# Mutating a nanobody against a bacterial HEAT repeat domain-containing protein

The nanobody covered a mostly helical surface on a bacterial HEAT repeat domain-containing protein, where acidic side chains lay beside hydrophobic and amide-bearing ones. All structures and binding outcomes here were computed predictions, not measurements. Numbering runs sequentially along each chain and follows no antibody scheme.

Target sequence: MPFLFGKKKPVSENETFVALMQLARRDPDFREQISAILSMDDFHRKSALNSITDNMRMQNAPKDLVRAMESLADDAVAERALELIKNAK

Starting nanobody: QVQLVESGGGSVQAGGSLRLSCAASGQTSSIKYFGWFRQAPGKEREGVAALNTNTGLTYYADSVKGRFTVSLDNAKNTVYLQMNSLKPEDTALYYCAAARRYRGRALRPESYDYWGQGTQVTVSA

In silico complex, binder last:
Amino acid sequence: MPFLFGKKKPVSENETFVALMQLARRDPDFREQISAILSMDDFHRKSALNSITDNMRMQNAPKDLVRAMESLADDAVAERALELIKNAK
Amino acid sequence: QVQLVESGGGSVQAGGSLRLSCAASGQTSSIKYFGWFRQAPGKEREGVAALNTNTGLTYYADSVKGRFTVSLDNAKNTVYLQMNSLKPEDTALYYCAAARRYRGRALRPESYDYWGQGTQVTVSA
Repeated sequence: MPFLFGKKKPVSENETFVALMQLARRDPDFREQISAILSMDDFHRKSALNSITDNMRMQNAPKDLVRAMESLADDAVAERALELIKNAK
Repeated sequence: QVQLVESGGGSVQAGGSLRLSCAASGQTSSIKYFGWFRQAPGKEREGVAALNTNTGLTYYADSVKGRFTVSLDNAKNTVYLQMNSLKPEDTALYYCAAARRYRGRALRPESYDYWGQGTQVTVSA
């Protein structure tokens, strides 16, 4: 079941997306991992995300986090995520 | 307050597989990261694989990506390292490690608070 916050928001204002970017800010290993994925072409990016989220489910990761990761398969979300990571302080 | 005991090491020919286990006991609910490290004779201890228990995210050294998989069985408090397509250069003493908080890089030994005694893996050509 998708994570719900009431009415739909633009991708950059989704609270699960914000939490994902905050994780990237504080965790350099995750930031490096996700930056590499977001720099791939669309086919390889989606393939890598499927593998990572499948493993996260097997490890009982929080469902909201898994859904935030899955949202990076969307080209617009991926582009915005990469911008935010590159511009993070 | 956390004890880690590795098992599953042994000898195998190149191309073979082994699964290492690390049984954790004590105050295990506070563990945020598990890591696997290895040390070959005359070399520095190096990070192999790590798992963030809160996010389920995993991290691997480039030399083992695609061949090794780290996983956690929460019910048994046991961390596994599945090692496939083993090479002679994988020969080392393998250590399990645990951290109560993230203090740096998951594949750096200085990030970890608790260590096992190690289990030997030997891969012959």

At the start, the binder's CDR2 lay against target Asp29, Phe30, Gln33, Met56, Gln59 and Leu65, while CDR3 reached target Pro28, Asp29 and Glu32. Each variant was built on, and compared with, the best design up to that point, called the working design.

## Y59H and G104N

The variant carrying Y59H in CDR2 and G104N in CDR3 scored far below the starting design. Binder Tyr59 had rested against target Asp29 and Gln33, while Gly104 only grazed that aspartate. The variant could not be placed reliably on the target. Lost tyrosine packing may explain this, but neither mutation was tested alone.

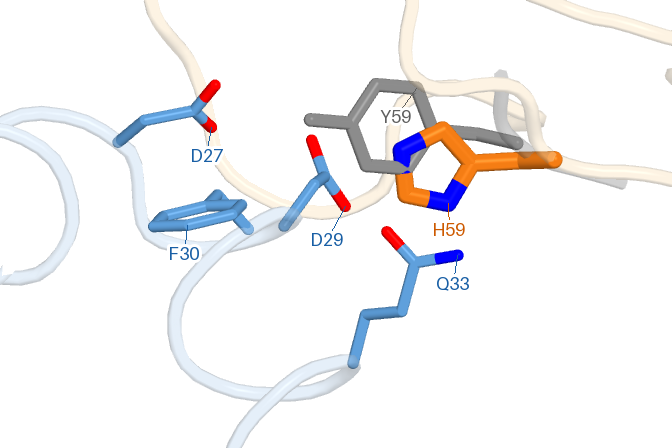
Y59H, with the old side chain in gray, the new one in orange and target Asp27, Asp29, Phe30 and Gln33 in blue. Only one of the repeated predictions is pictured each time, with dashes for its possible hydrogen bonds; the text goes by what most predictions agree on, which may be fewer bonds.

## T58N

T58N in CDR2 was expected to enhance affinity and entered the working design. Threonine and asparagine both made a backbone hydrogen bond to target Gln33, so the contacts did not explain the gain.

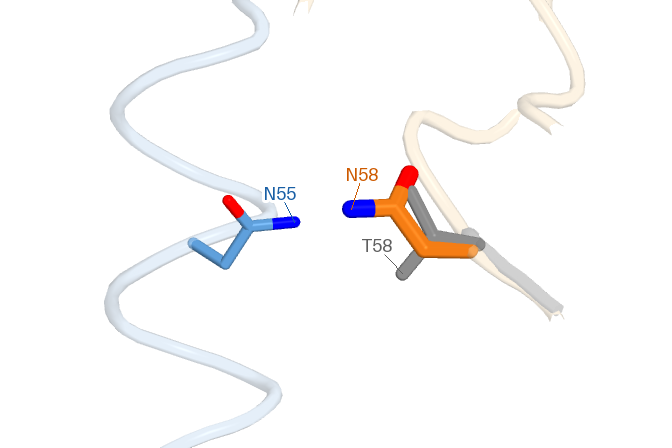
T58N beside target Asn55.

## T55W and Y59R

Together, the CDR2 mutations T55W and Y59R were expected to reduce affinity sharply. Binder Thr55 had touched target Leu65, and Tyr59 had lain against target Asp29 and Gln33. No dependable binding geometry emerged afterwards. Crowding by tryptophan or removal of the tyrosine ring could have been responsible.

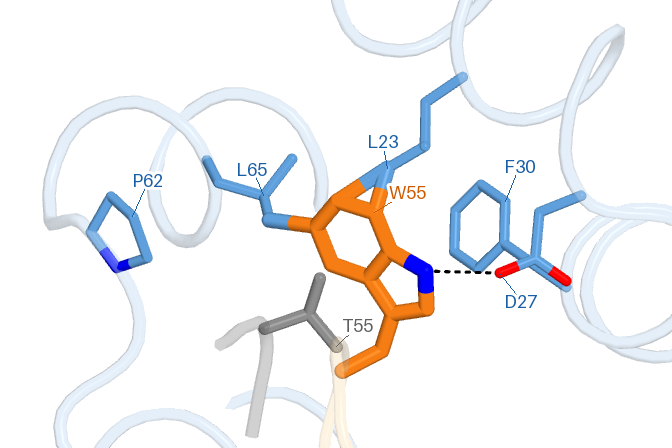
T55W among target Leu23, Asp27, Phe30, Pro62 and Leu65.

## L57I and Y102K

With L57I in CDR2 and Y102K in CDR3, the variant scored above the working design and replaced it. Binder Ile57 kept leucine's hydrophobic contacts with target Phe30 and Met56. Binder Tyr102 had hydrogen-bonded to target Asp27, whereas lysine formed salt bridges with both Asp27 and Asp29.

Elsewhere, binder Gly56 gained a backbone hydrogen bond to target Asn55, Tyr59 reached target Phe30, and Arg105 settled against target Asp29. A positive charge plausibly suited the acidic patch, although its effect was not separated from that of L57I.

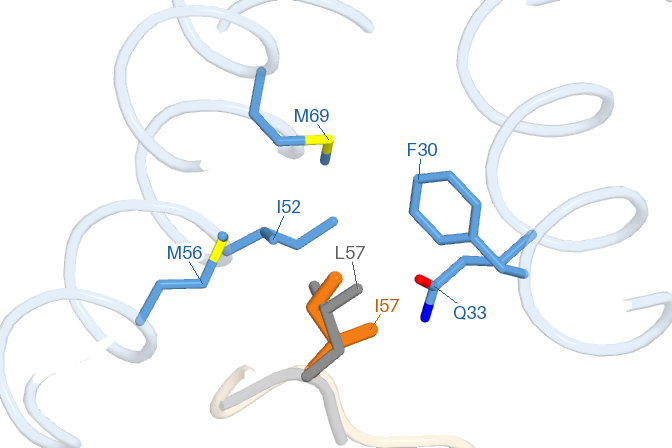
L57I near target Phe30, Gln33, Ile52, Met56 and Met69.

## K32S and R105W

Pairing K32S in CDR1 with R105W in CDR3 gave a variant that scored far below the working design. Binder Lys32 had no lasting target contact, but Arg105 had formed salt bridges with target Asp29 and Glu32 and leaned on Pro28. The variant's placement was uncertain. Tryptophan cannot form those bridges, which made it the likelier cause.

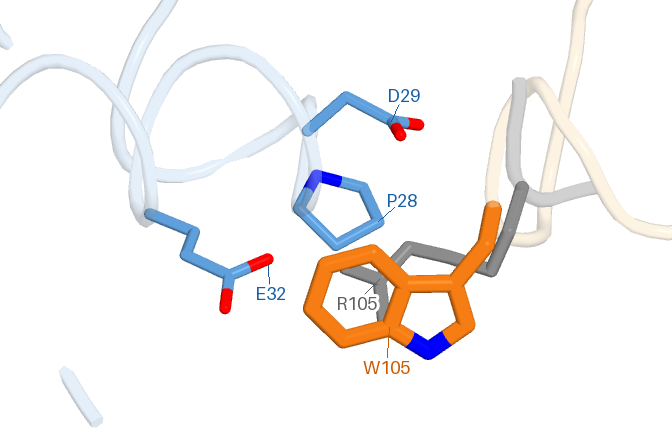
R105W with target Pro28, Asp29 and Glu32.

## L107S

The CDR3 mutation L107S was expected to reduce affinity. Neither side chain touched the target consistently, yet binder Arg105 lost its packing against target Asp29. Leucine may have supported the shape of the loop in a way that small, polar serine could not.

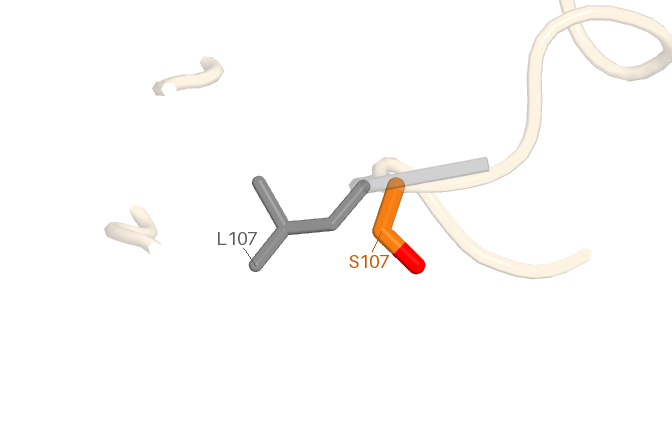
L107S, with no target residue near enough to be drawn.

## L51S and A106K

L51S in CDR2 and A106K in CDR3 were jointly expected to enhance affinity, and both were carried forward. Binder Leu51 no longer held its initial contact with target Gln59, and serine made no steady contact either. Binder Lys106 kept alanine's backbone hydrogen bond to target Asp29, packed against that residue and added salt bridges to Asp27 and Asp29.

Binder Asn74 also gained a hydrogen bond to target Gln59, while Lys102 gave up its bridge to target Asp29. The new charge pairing was a plausible source of the gain, though L51S may have contributed.

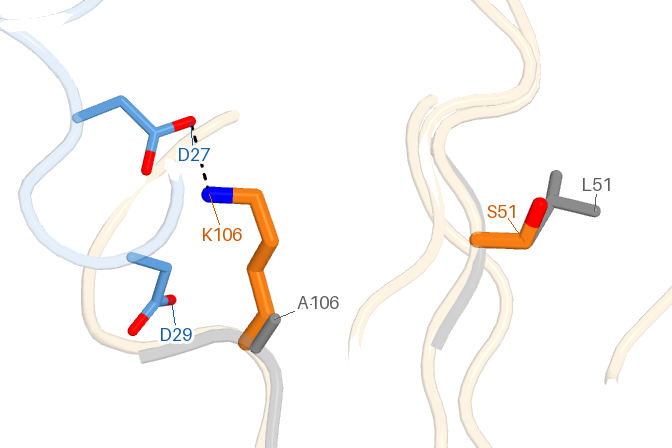
A106K and L51S, shown with target Asp27 and Asp29.

## R105S

On its own, R105S in CDR3 scored far below the working design. Arginine had bridged to target Asp29 and Glu32 and contacted Pro28; with short, neutral serine, no trustworthy pose was found. This single mutation suggested that Arg105 anchored the loop and that the nearby binder lysines could not stand in for it.

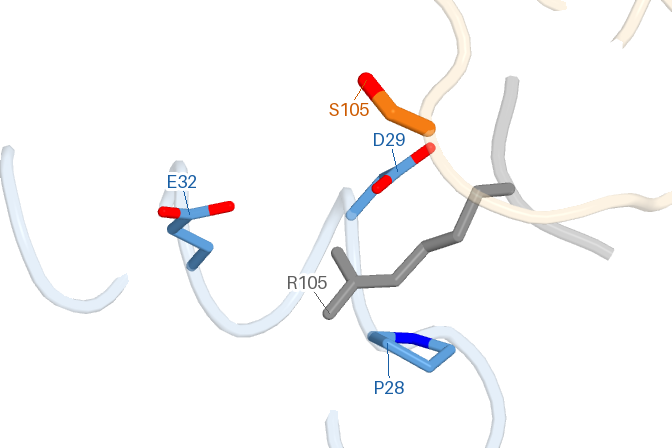
R105S beside target Pro28, Asp29 and Glu32.

## G56Y and I57L

A large reduction in affinity was expected from G56Y and I57L in CDR2. Binder Gly56 had made a backbone hydrogen bond to target Asn55; tyrosine instead made one to target Gln59 and lay against Gln59, Ala61 and Pro62. Binder Leu57 kept target Phe30 but exchanged Met56 for Gln33 and Ile52.

The whole nanobody shifted. Its Tyr33 met target Asp29 and its Thr55 moved from target Leu65 to Phe30, while its Asn58 and Tyr59 lost their contacts with target Gln33 and Asp29, respectively. The original pose probably could not accommodate a ring in place of glycine.

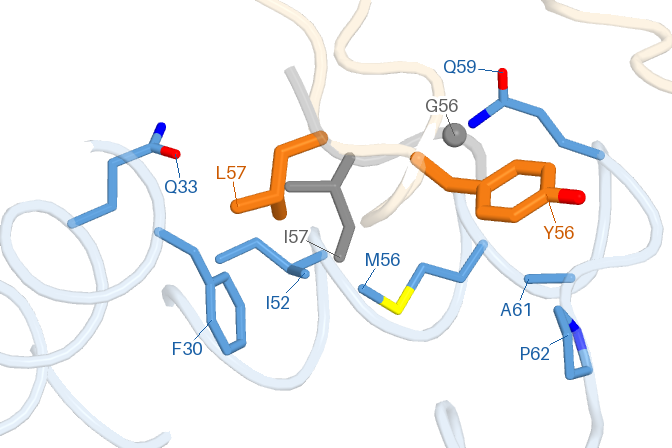
G56Y and I57L among target Phe30, Gln33, Ile52, Met56, Gln59, Ala61 and Pro62.

## I57L and K106Y

The combination of I57L in CDR2 and K106Y in CDR3 scored about level with the working design and was not kept. Like isoleucine, binder Leu57 contacted target Phe30 and Met56. Binder Tyr106 lost lysine's salt bridges but retained the backbone hydrogen bond and packing with target Asp29.

Binder Lys102 regained its bridge to that aspartate, perhaps compensating for the missing charge. Binder Tyr59 lost touch with target Phe30 and gained a hydrogen bond to Gln33.

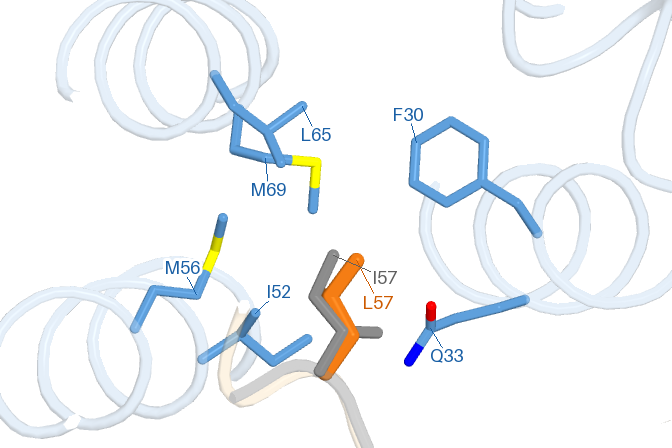
I57L with target Phe30, Gln33, Ile52, Met56, Leu65 and Met69.

## N52D and N54D

The CDR2 variant with N52D and N54D scored above the working design and took its place. Binder Asn52 had made no persistent contact, and Asp52 sat near the like charge of target Asp27, normally an unfavorable arrangement. Binder Asn54 had brushed target Gln59 through Pro62, whereas Asp54 brushed only target Ala61 and Pro62. These contacts did not account for the improvement.

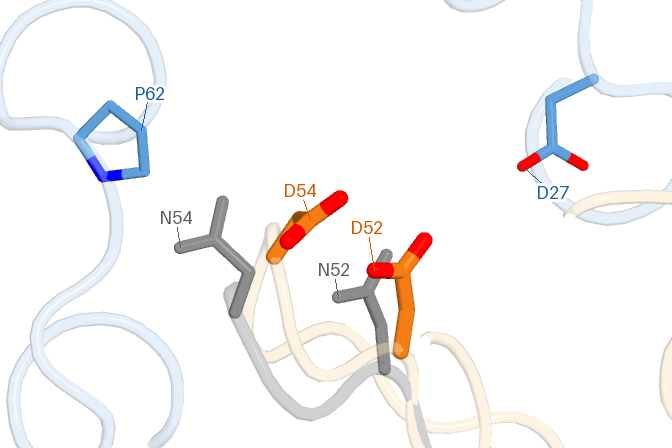
N54D and N52D, shown with target Asp27 and Pro62.

## R105Y and K106A

R105Y and K106A in CDR3 were expected to reduce affinity greatly. Between them, binder Arg105 and Lys106 had formed salt bridges with target Asp27, Asp29 and Glu32. With both charges gone, the complex could not be modelled with confidence. Earlier designs had docked with Ala106, which pointed toward the loss of arginine without isolating it.

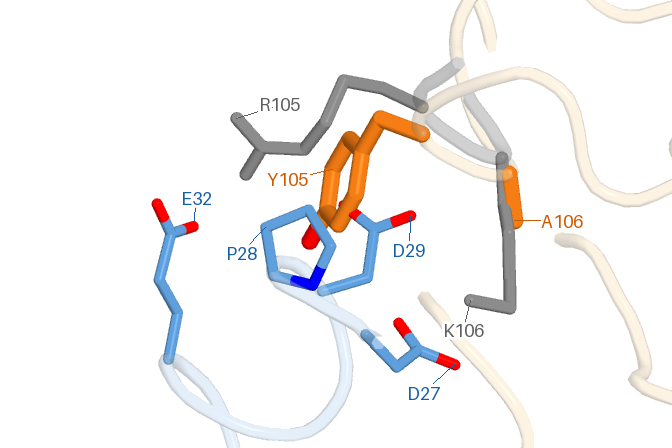
R105Y and K106A laid onto the earlier design's pose, with target Asp27, Pro28, Asp29 and Glu32.

## F34Y

F34Y in CDR1 left predicted affinity essentially unchanged and was not adopted. Neither ring engaged the target steadily, so the added hydroxyl apparently had nothing to offer the interface.

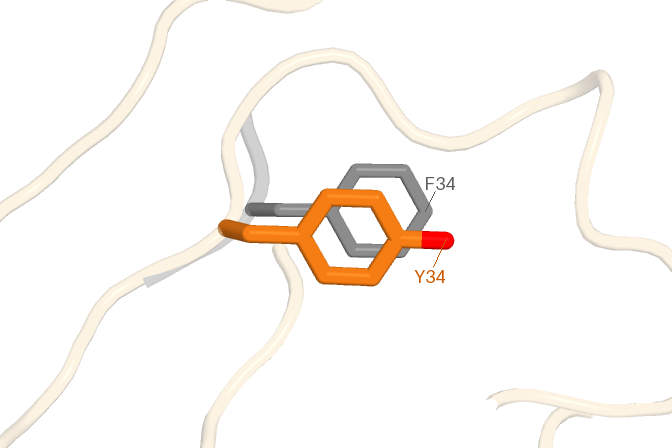
F34Y, with no target residue within drawing range.

## D54N and R105P

With D54N in CDR2 and R105P in CDR3, the variant scored below the working design. Binder Asn54 again skimmed target Gln59 through Pro62, and binder Asp52 was no longer close to target Asp27. Proline lost arginine's bridges to target Asp29 and Glu32 and only grazed Asp29. Those losses probably mattered, but the contacts did not show why the drop was smaller than in other variants lacking Arg105.

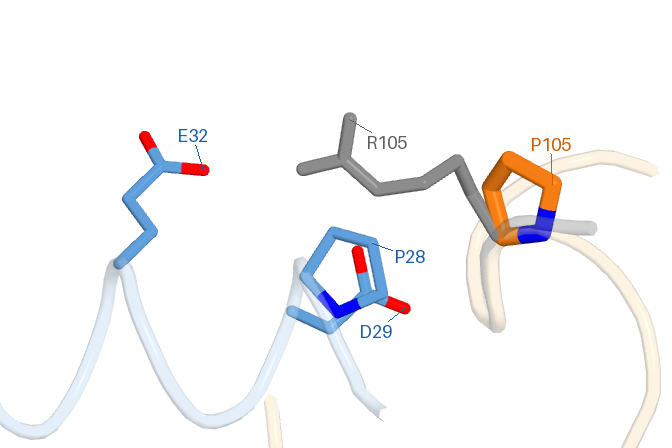
R105P near target Pro28, Asp29 and Glu32.

## N58Q and K106N

N58Q in CDR2 with K106N in CDR3 scored far below the working design. Binder Gln58 kept the backbone hydrogen bond to target Gln33 and added packing and a hydrogen bond with target Asn55, but binder Gly56 lost its own bond to that residue. Binder Asn106 stayed against target Asp29, trading lysine's salt bridges for a hydrogen bond. Since an uncharged residue at 106 had been tolerated in an earlier variant, disturbance of CDR2 may have shared the blame.

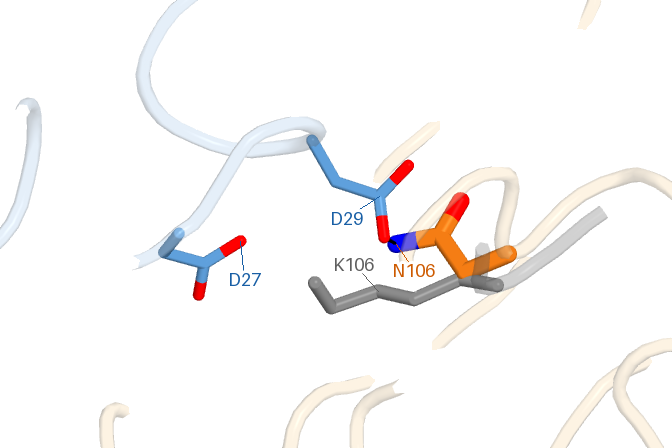
K106N beside target Asp27 and Asp29.

## N58T

The CDR2 reversion N58T was expected to reduce affinity. Threonine preserved the backbone hydrogen bond to target Gln33 and added packing against target Asn55. The result agreed with the earlier preference for asparagine, although the contacts again gave no clear reason.

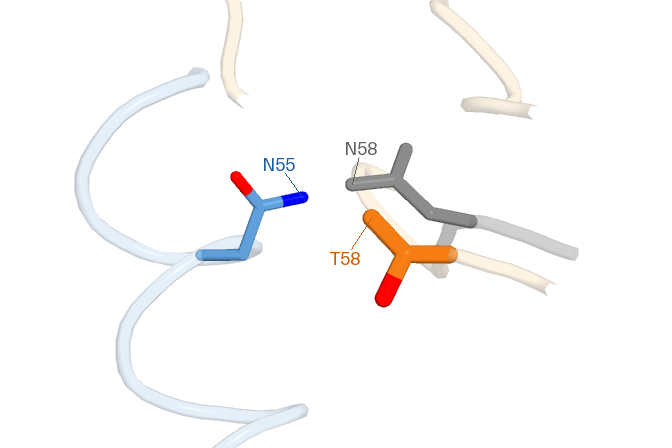
N58T next to target Asn55.

## The design with L51S, N52D, N54D, L57I, T58N, Y102K and A106K

The best design overall was the one completed by N52D and N54D. It scored far above the starting nanobody, and its interface was predicted with confidence.

Final sequence: QVQLVESGGGSVQAGGSLRLSCAASGQTSSIKYFGWFRQAPGKEREGVAASDTDTGINYYADSVKGRFTVSLDNAKNTVYLQMNSLKPEDTALYYCAAARRKRGRKLRPESYDYWGQGTQVTVSA

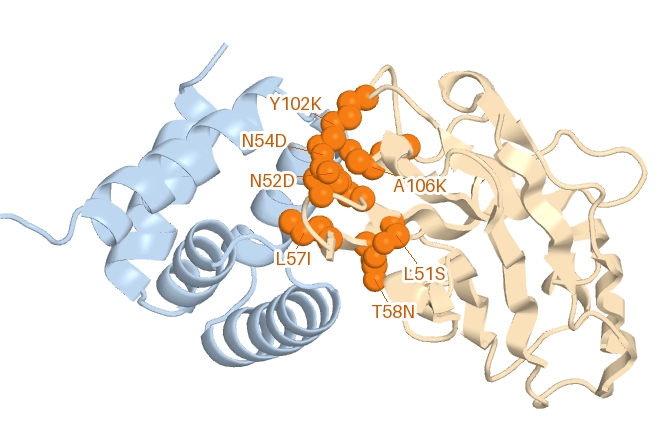
The whole final complex, with the target in pale blue, the binder in pale orange and side chains that differ from the start as orange spheres.

## What the predictions favored

Against target Asp27, Asp29 and Glu32, the predictions favored long, positively charged side chains in CDR3. Binder Arg105 was the clearest case, since every variant lacking it scored lower. Lysines at binder positions 102 and 106 each arrived in an improved double variant and seemed partly interchangeable, with Lys106 holding the salt bridges in the final model.

In CDR2, the favored arrangement had Thr55 against target Leu65, Gly56 bonded to target Asn55, isoleucine or leucine at 57 against target Phe30 and Met56, and Tyr59 across target Asp29, Phe30 and Gln33. Binder Asn58, preferred over threonine, made a backbone hydrogen bond to target Gln33, and framework Leu72 made one to target Gln59. Aspartates at binder positions 52 and 54 were favored as a pair, for unclear reasons.

The predictions argued against replacing binder Arg105 or changing Leu107 to serine. On the weaker evidence of double variants, they also disfavored bulky rings at binder positions 55 and 56, glutamine at 58, and histidine or arginine at 59.